The target is an ATP/GTP-binding protein from Nocardioides, possibly a single domain of it.

Target sequence: MWIETGEVGIDPVVLAQRAIASMNLDPIEIGIVPESGANRAGLVGLPVWMWVDQPTDVTFGPITASAAEGTVSVSATANVSSIVWNMGDGTKVTCAGKGTPYADHYGKQPSPTCGHRYAKMSSDQPDGAYQVTATSHWVVAWTGGGQSGTIEFDLTTEPLPIRIGEAQVLTQ

Starting minibinder sequence: MEEILLEALSKHPGNGLKLSMMVARTKKSAEEFIETFGDKEVVKLDVIEAEDKNGEYYRVFVIYRDK

Predicted structure:
């Protein structure tokens, strides 16, 4: 009497996808100056600073998760490799890291890591504002079940309105 | 977000194609996101309307290739 061997383990790629889903990854929280708001405006030609506000493991990484079924298990590690800032004026700025949070002691300095300058007022844009988004590029390396691989995807924030005026805009 | 991620990865796993996603509160935001892919070869575009505790929202999936 012989016994058939019919048990086939789960595909490790399916476990990798399950592990990634369990991470509950999010877009970043946008850090930017000038700040968004109805009573807030920046100026043409002045430095704009962009950064990841209060980064976490689910907004910037790194984060590791695993999934298992039967004798097969997979471990996956995810992190953001770059962020593309759509500045709303036709410009995209790619930043390799989290950027540098602005602080008052920097004054009028440009960001050392992630910045922009607007050449035109936002007044001709819909609602008078540039719509800024940040797109995180996620890279996930996984191993398990005798295999390994990389899964990549992008996550984009909601648009954030940024108003830019000229130096003659009066503060009355 | 995990259900959106699983669905997208299942449809187009890594064959030179790229996946980009957005969750938008308005159709306008979703449309503006899609317009940013004008210089790409868009292979698939899905916009799925859903609802959470904060009201309506839209899940946007763009599967594309650079030209």
């Amino acid at each position: 009497m012989w016994i058939e061997t019919g048990e086939v383990g789960i595909d490790p790629v399916v476990l990798a996808q399950r592990a990634i889903a369990s991470m509950n990854l999010d877009p970043i929280e946008i850090g930017i100056v000038p700040e968004s708001g109805a009573n807030r405006a920046g100026l043409v030609g002045l430095p704009v600073w962009m950064w990841v506000d209060q980064p976490t493991d689910v907004t910037f990484g790194p984060i590791t998760a695993s999934a298992a079924e039967g004798t097969v298990s997979v471990s996956a590690t995810a992190n953001v490799s770059s962020i593309v800032w759509n500045m709303g004026d036709g410009t995209k700025v790619t930043c390799a890291g989290k950027g540098t949070p602005y602080a008052d002691h920097y004054g009028k300095q440009p960001s050392p890591t992630c910045g922009h300058r607007y050449a035109k007022m936002s007044s001709d844009q819909p609602d008078g504002a540039y719509q800024v988004t940040a797109t995180s590029h996620w890279v996930v390396a996984w191993t398990g079940g005798g295999q390994s691989g990389t899964i990549e995807f992008d996550l984009t924030t909601e648009p954030l309105p940024i108003r830019i005026g000229e130096a003659q805009v009066l503060t009355q | 977000m995990e259900e959106i991620l699983l669905e997208a990865l299942s449809k187009h796993p890594g064959n030179g194609l790229k996946l980009s996603m957005m969750v938008a509160r308005t159709k306008k935001s979703a449309e503006e996101f899609i317009e940013t892919f004008g210089d790409k070869e868009v292979v698939k575009l899905d916009v799925i309307e859903a609802e959470d505790k904060n009201g309506e929202y839209y899940r946007v999936f763009v599967i594309y290739r650079d030209k």

All structures and binding effects described here are computed predictions, not measurements.

Problem: Binder Met22, on the first strand, lies against the target's Thr156 and Pro159. What does the replacement M22F do?

Solution: Predicted affinity falls, and the starting design remains the parent sequence. The mutant cannot be placed reliably on the target, so its contacts are unknown. A rigid ring may fit less easily here than flexible methionine.

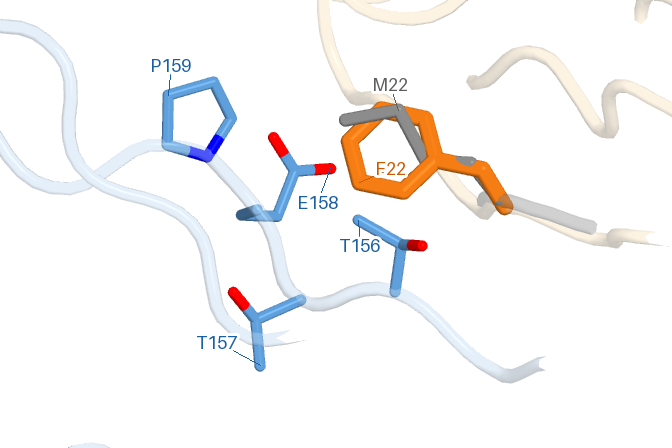
M22F, laid onto the earlier design's pose near target Thr156 to Pro159, with the old side chain gray, the new one orange and target residues blue. Here and below, any dashes link polar atoms that lie close in one sampled model; the description keeps to bonds found in a majority of the models.

Problem: Lys28, in the binder's second helix, makes no consistent contact with the target. How does K28I fare?

Solution: It is expected to hurt and is dropped. The mutant's position on the target is uncertain, and no lost contact explains the result. Isoleucine removes a charge and suits helices less well, either of which might matter.

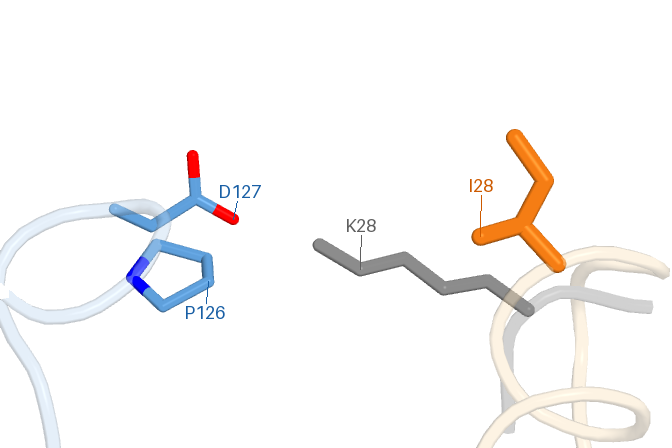
K28I, laid onto the earlier design's pose, with target Pro126 and Asp127.

Problem: Next along that helix, binder Ser29 only grazes the target's Glu158 and Pro159. What follows from S29H?

Solution: Predicted affinity rises sharply, and this mutant becomes the parent sequence. His29 hydrogen-bonds to Glu158 and rests against both Glu158 and Pro159. Histidine probably spans a gap that serine is too short to fill, offering a polar nitrogen to the glutamate and a flat face to the proline.

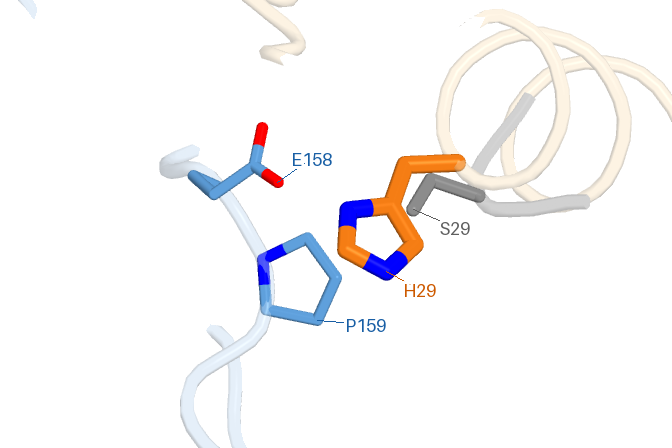
S29H with target Glu158 and Pro159.

Problem: Pro13, in the loop after the binder's first helix, has no regular partner on the target. What is the effect of P13E?

Solution: The replacement is predicted to improve binding and joins the parent sequence. Glu13 brushes target Gln17 and Ile151, which seems too little to explain the gain. Releasing proline's constraint on the backbone may let the loop settle better.

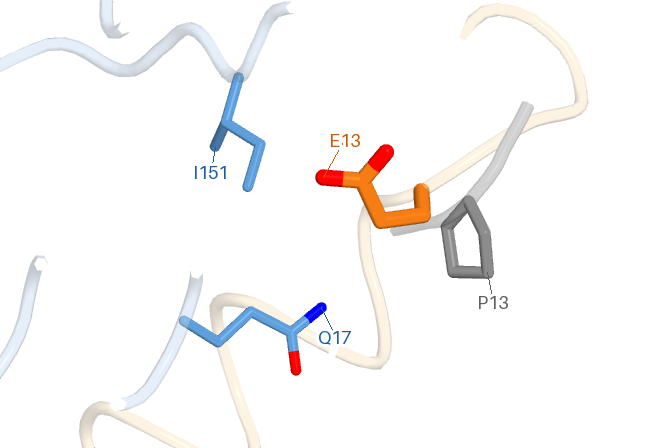
P13E with target Gln17 and Ile151.

Problem: Binder Arg25, in the loop after the first strand, leans on target Glu158 and hydrogen-bonds to it through its own backbone. What happens with R25P?

Solution: Predicted affinity falls steeply, no dependable binding arrangement emerges, and the mutant is discarded. Proline has no backbone NH to donate, so it probably forfeits the hydrogen bond. It also removes a long, positive side chain from beside the acidic Glu158.

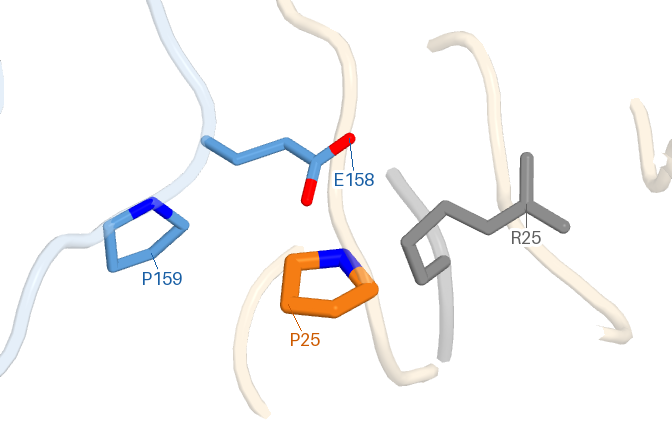
R25P with target Glu158 and Pro159.

Problem: His12, ending the binder's first helix, hydrogen-bonds to the backbone of target Glu152, while Glu56, on the binder's third strand, has no consistent target contact. What does H12I+E56I do?

Solution: The pair is expected to help greatly, and both replacements enter the parent sequence. Ile12 loses the hydrogen bond and only skims Glu152, Ile56 stays off the interface, and binder Glu13 now rests on target Val13. Ile12 may let the adjoining loop move in, or Ile56, a good strand former, may steady the fold. Neither can be credited alone.

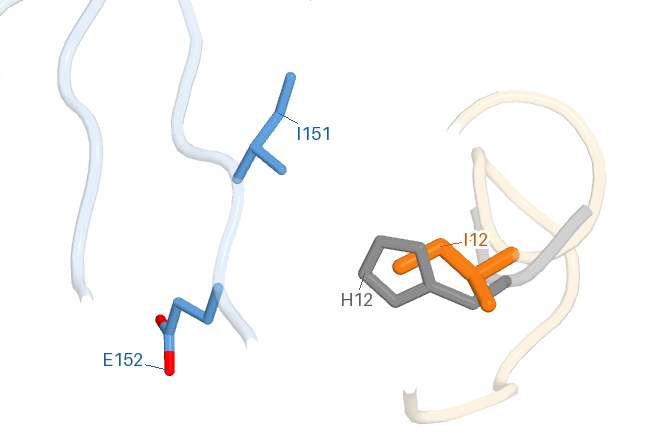
H12I with target Ile151 and Glu152.

Problem: In the present parent sequence, binder Met22 lies against target Thr156, and binder His29 is now nearby. How does M22F fare in this setting?

Solution: It is again predicted to impair binding and is not kept. Phe22 spreads across target Thr156, Thr157, Glu158 and Pro159, but His29 loses its hydrogen bond to Glu158. The ring may crowd this stretch, so that wider contact comes at the cost of fit.

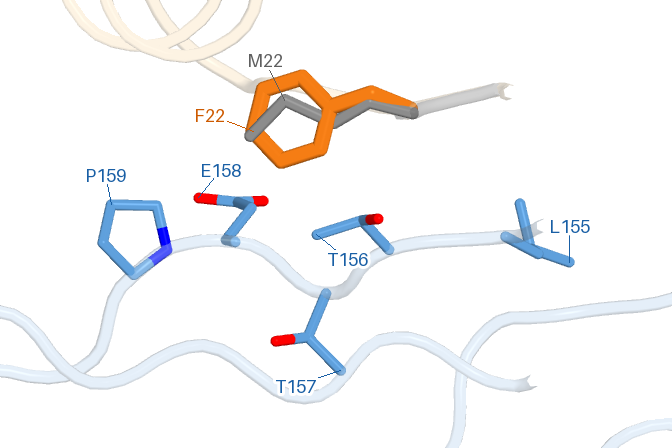
M22F with target Leu155 to Pro159.

Problem: Ser10, in the binder's first helix, lightly touches target Gln17, and binder Met22 still meets Thr156. What comes of S10Q+M22F?

Solution: Predicted affinity falls, leaving the parent sequence unchanged. Gln10 touches Gln17 as lightly as serine does, and Phe22 again covers Thr156 to Pro159. Since M22F alone is expected to hurt, it is the likely cause, and glutamine does not rescue it.

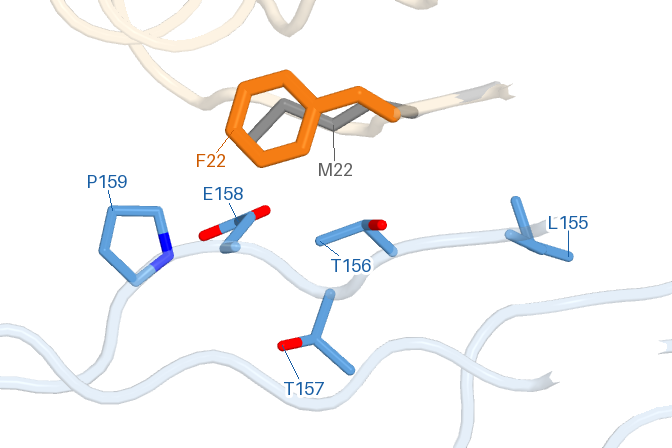
M22F with target Leu155 to Pro159.

Problem: The binder's Met1 sits against target Arg18 and Ala21, and its loop residue Thr26 grazes Glu158. What about M1W+T26R?

Solution: Predicted affinity hardly moves, and neither replacement is retained. Trp1 leaves methionine's partners and just reaches target Asn24, while Arg26 finds no lasting partner. A positive charge near Glu158 does not guarantee a salt bridge. Both positions may be peripheral, though opposing effects could cancel.

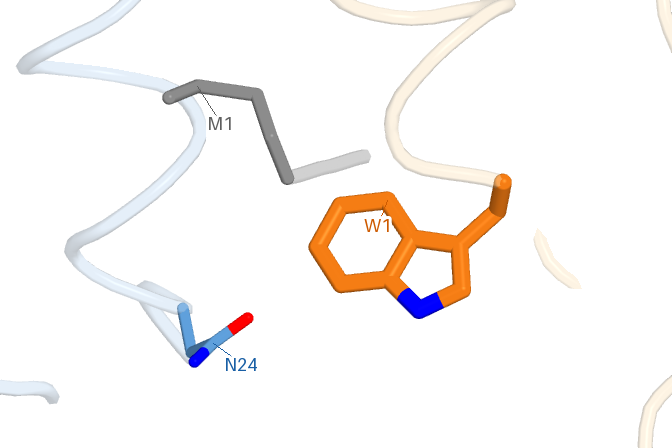
M1W near target Asn24, with the old binder laid onto the new pose.

Problem: Beside Met1, with its contacts to target Arg18 and Ala21, binder Glu2 makes only glancing contact with Ala21. How does M1W+E2K compare?

Solution: The mutant is predicted to bind about as well as the parent sequence, which stays. Trp1 again just reaches target Asn24, while Lys2 hydrogen-bonds to Asn24 and to the backbone of Ala21. Such bonds at a mobile chain end probably gain little over bonds to water, or merely offset the lost methionine contacts.

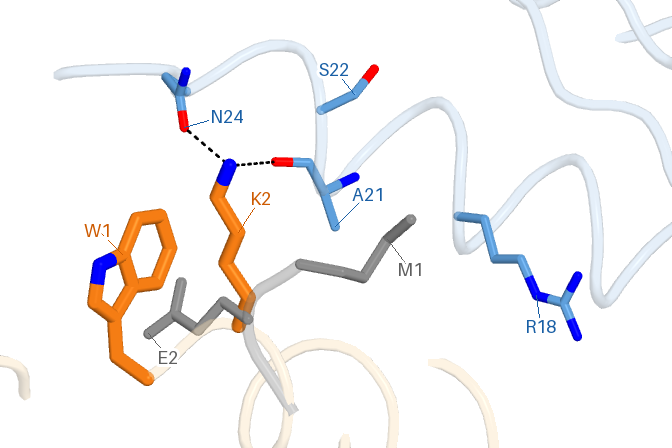
E2K and M1W with target Arg18, Ala21, Ser22 and Asn24.

Problem: Binder Ser20 brushes target Asp154 and lies between Leu19 and Met21, whose backbones pair with the target's strand. What does S20Y do?

Solution: It is predicted to impair binding severely and is rejected. Yet Tyr20 hydrogen-bonds to target Thr135 and presses on Thr135, Asp154 and Thr156. Binder Met21 also gains contact with Leu155, and binder Arg59 forms a salt bridge with target Asp26. These contacts do not explain the loss, though the bulky ring may strain the strand pairing or shield Asp154 from water.

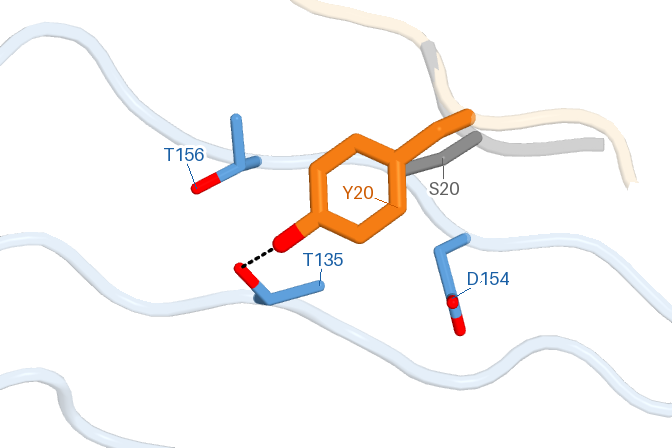
S20Y with target Thr135, Asp154 and Thr156.

Problem: Binder Ser10 still has only its light contact with target Gln17. What does S10Q do alone?

Solution: Predicted affinity is essentially unchanged, so serine stays. Gln10 remains marginal to Gln17. Binder Leu9 gains a backbone hydrogen bond to Gln17, while binder Leu6 loses contact with target Ala21, and these shifts may balance. This supports Phe22 as the liability in S10Q+M22F.

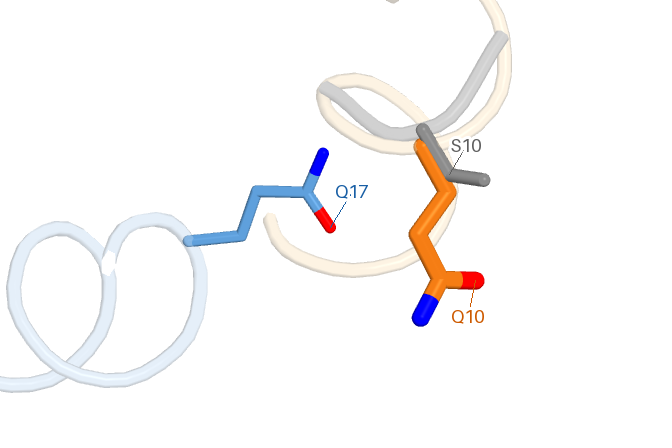
S10Q with target Gln17.

Problem: Ile4, in the binder's first helix, has no regular contact with the target. What is the effect of I4V?

Solution: It is expected neither to help nor to hurt, and is not adopted. Val4 also stays clear of the target. Removing one carbon from a branched, nonpolar side chain probably disturbs little here.

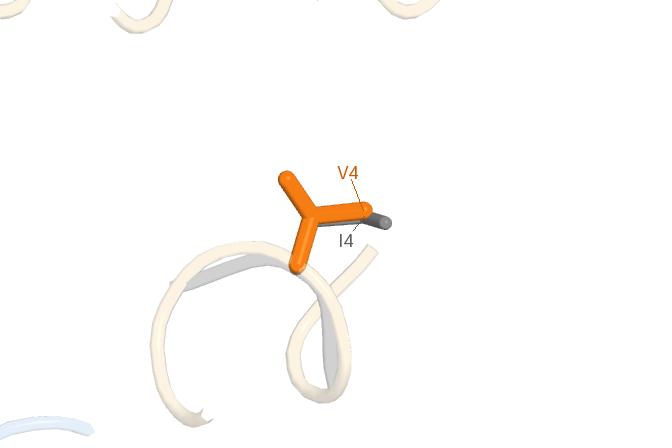
I4V, with no target residue close enough to be drawn.

Problem: Binder Met22 rests on Thr156, in a stretch of the target with backbone groups available for hydrogen bonding. How does M22H fare?

Solution: Predicted affinity falls, and methionine is kept. His22 hydrogen-bonds to the backbone of target Thr156 and Thr157, but lacks methionine's close packing on Thr156. With both a polar and a nonpolar ring disfavored, the position seems to prefer a slender, flexible side chain.

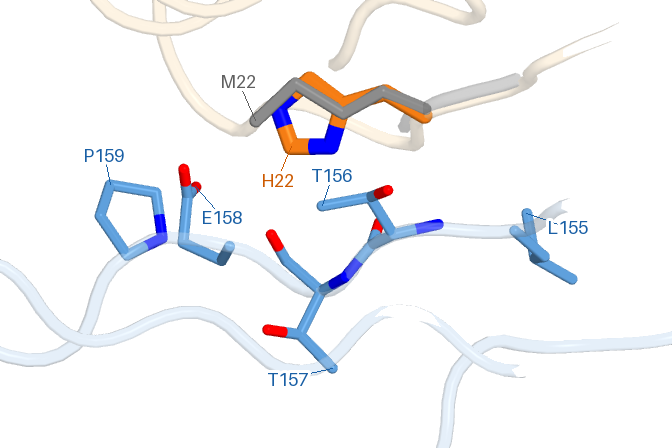
M22H with target Leu155 to Pro159.

Problem: Lys67, at the binder's C-terminus, has no consistent target partner. What follows from K67R?

Solution: No appreciable change in binding is predicted, and the parent sequence stands. Arg67 finds no partner either. Exchanging one long, positive side chain for another away from the interface presumably gives the target nothing new.

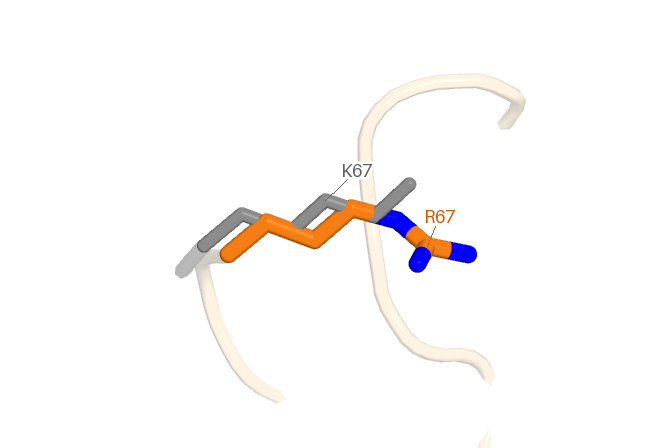
K67R, with no target residue near enough to be drawn.

Problem: Binder Ser10 skims target Gln17, while binder Met21 lies against Phe153 and makes backbone hydrogen bonds with Asp154 and Thr156. What happens with S10E+M21K?

Solution: The pair is expected to hurt badly and is discarded, with no trustworthy placement on the target. Lys21 is the likelier cause, since it would bring a charge against nonpolar Phe153, where the strands pair. Neither replacement is tested alone, however, and tolerance of glutamine at position 10 does not clear a charged glutamate.

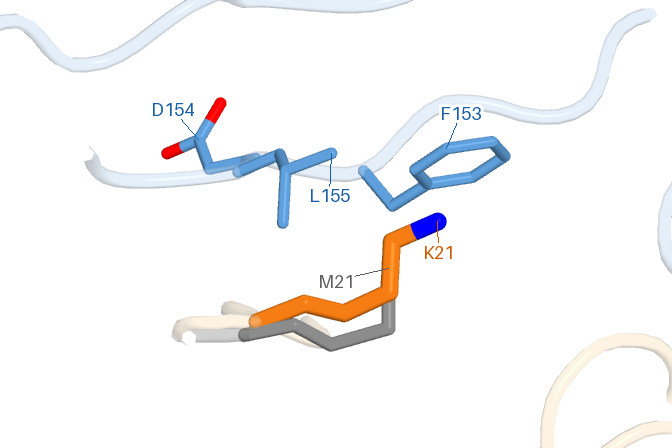
M21K, laid onto the earlier design's pose, with target Phe153, Asp154 and Leu155.

Problem: Binder Ser10 lightly meets target Gln17, and Ala30, in the binder's second helix, has no regular target contact. What does S10Q+A30V do?

Solution: Predicted affinity stays about level, and the mutant is not taken forward. Gln10 only brushes Gln17, binder Leu9 again gains its backbone hydrogen bond to Gln17, and Val30 remains off the interface. As S10Q alone is also neutral, valine appears tolerated without adding anything.

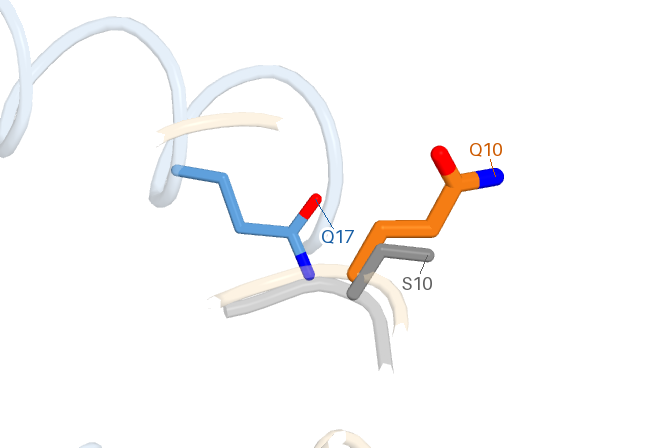
S10Q with target Gln17.

The best design overall carries H12I+P13E+S29H+E56I. It is predicted to bind far better than the starting design, and its interface is modelled with confidence.

Final sequence: MEEILLEALSKIEGNGLKLSMMVARTKKHAEEFIETFGDKEVVKLDVIEAEDKNGIYYRVFVIYRDK

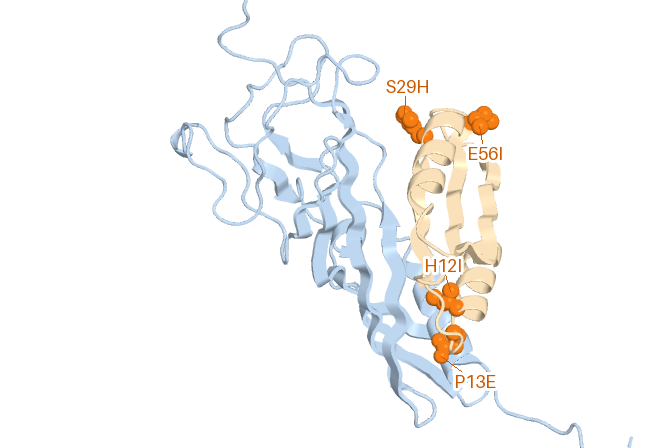
The whole final complex, with the target pale blue, the binder pale orange and the side chains that differ from the start as orange spheres.

The predictions favor a binder that pairs a strand with the target's and covers the neighboring helix. Binder Leu19 and Met21 supply backbone hydrogen bonds to Asp154, with Met21 also bonding to Thr156, and both lay nonpolar side chains on Phe153. Binder Met1, Leu5, Leu6 and Leu9 together cover target Gln17, Arg18, Ile20 and Ala21, with Leu9 also reaching Phe153. Binder Met22 and Phe33 lie against Thr156.

At the target's Glu158 and Pro159, the models favor a residue at binder position 25 that can keep the backbone hydrogen bond, and a histidine at 29 that both packs and hydrogen-bonds. Near target Val13, they prefer glutamate to proline at binder position 13, with isoleucines at 12 and 56 supported only as a pair. They also favor keeping small serine at 20 and flexible methionine at 22.

The predictions argue against tyrosine at binder position 20, rings at 22, proline at 25, isoleucine at 28 and probably a charge at 21. The conservative replacements at 4, 10 and 67 and the changes tried at the N-terminus offer little, and extra contacts alone do not ensure higher predicted affinity.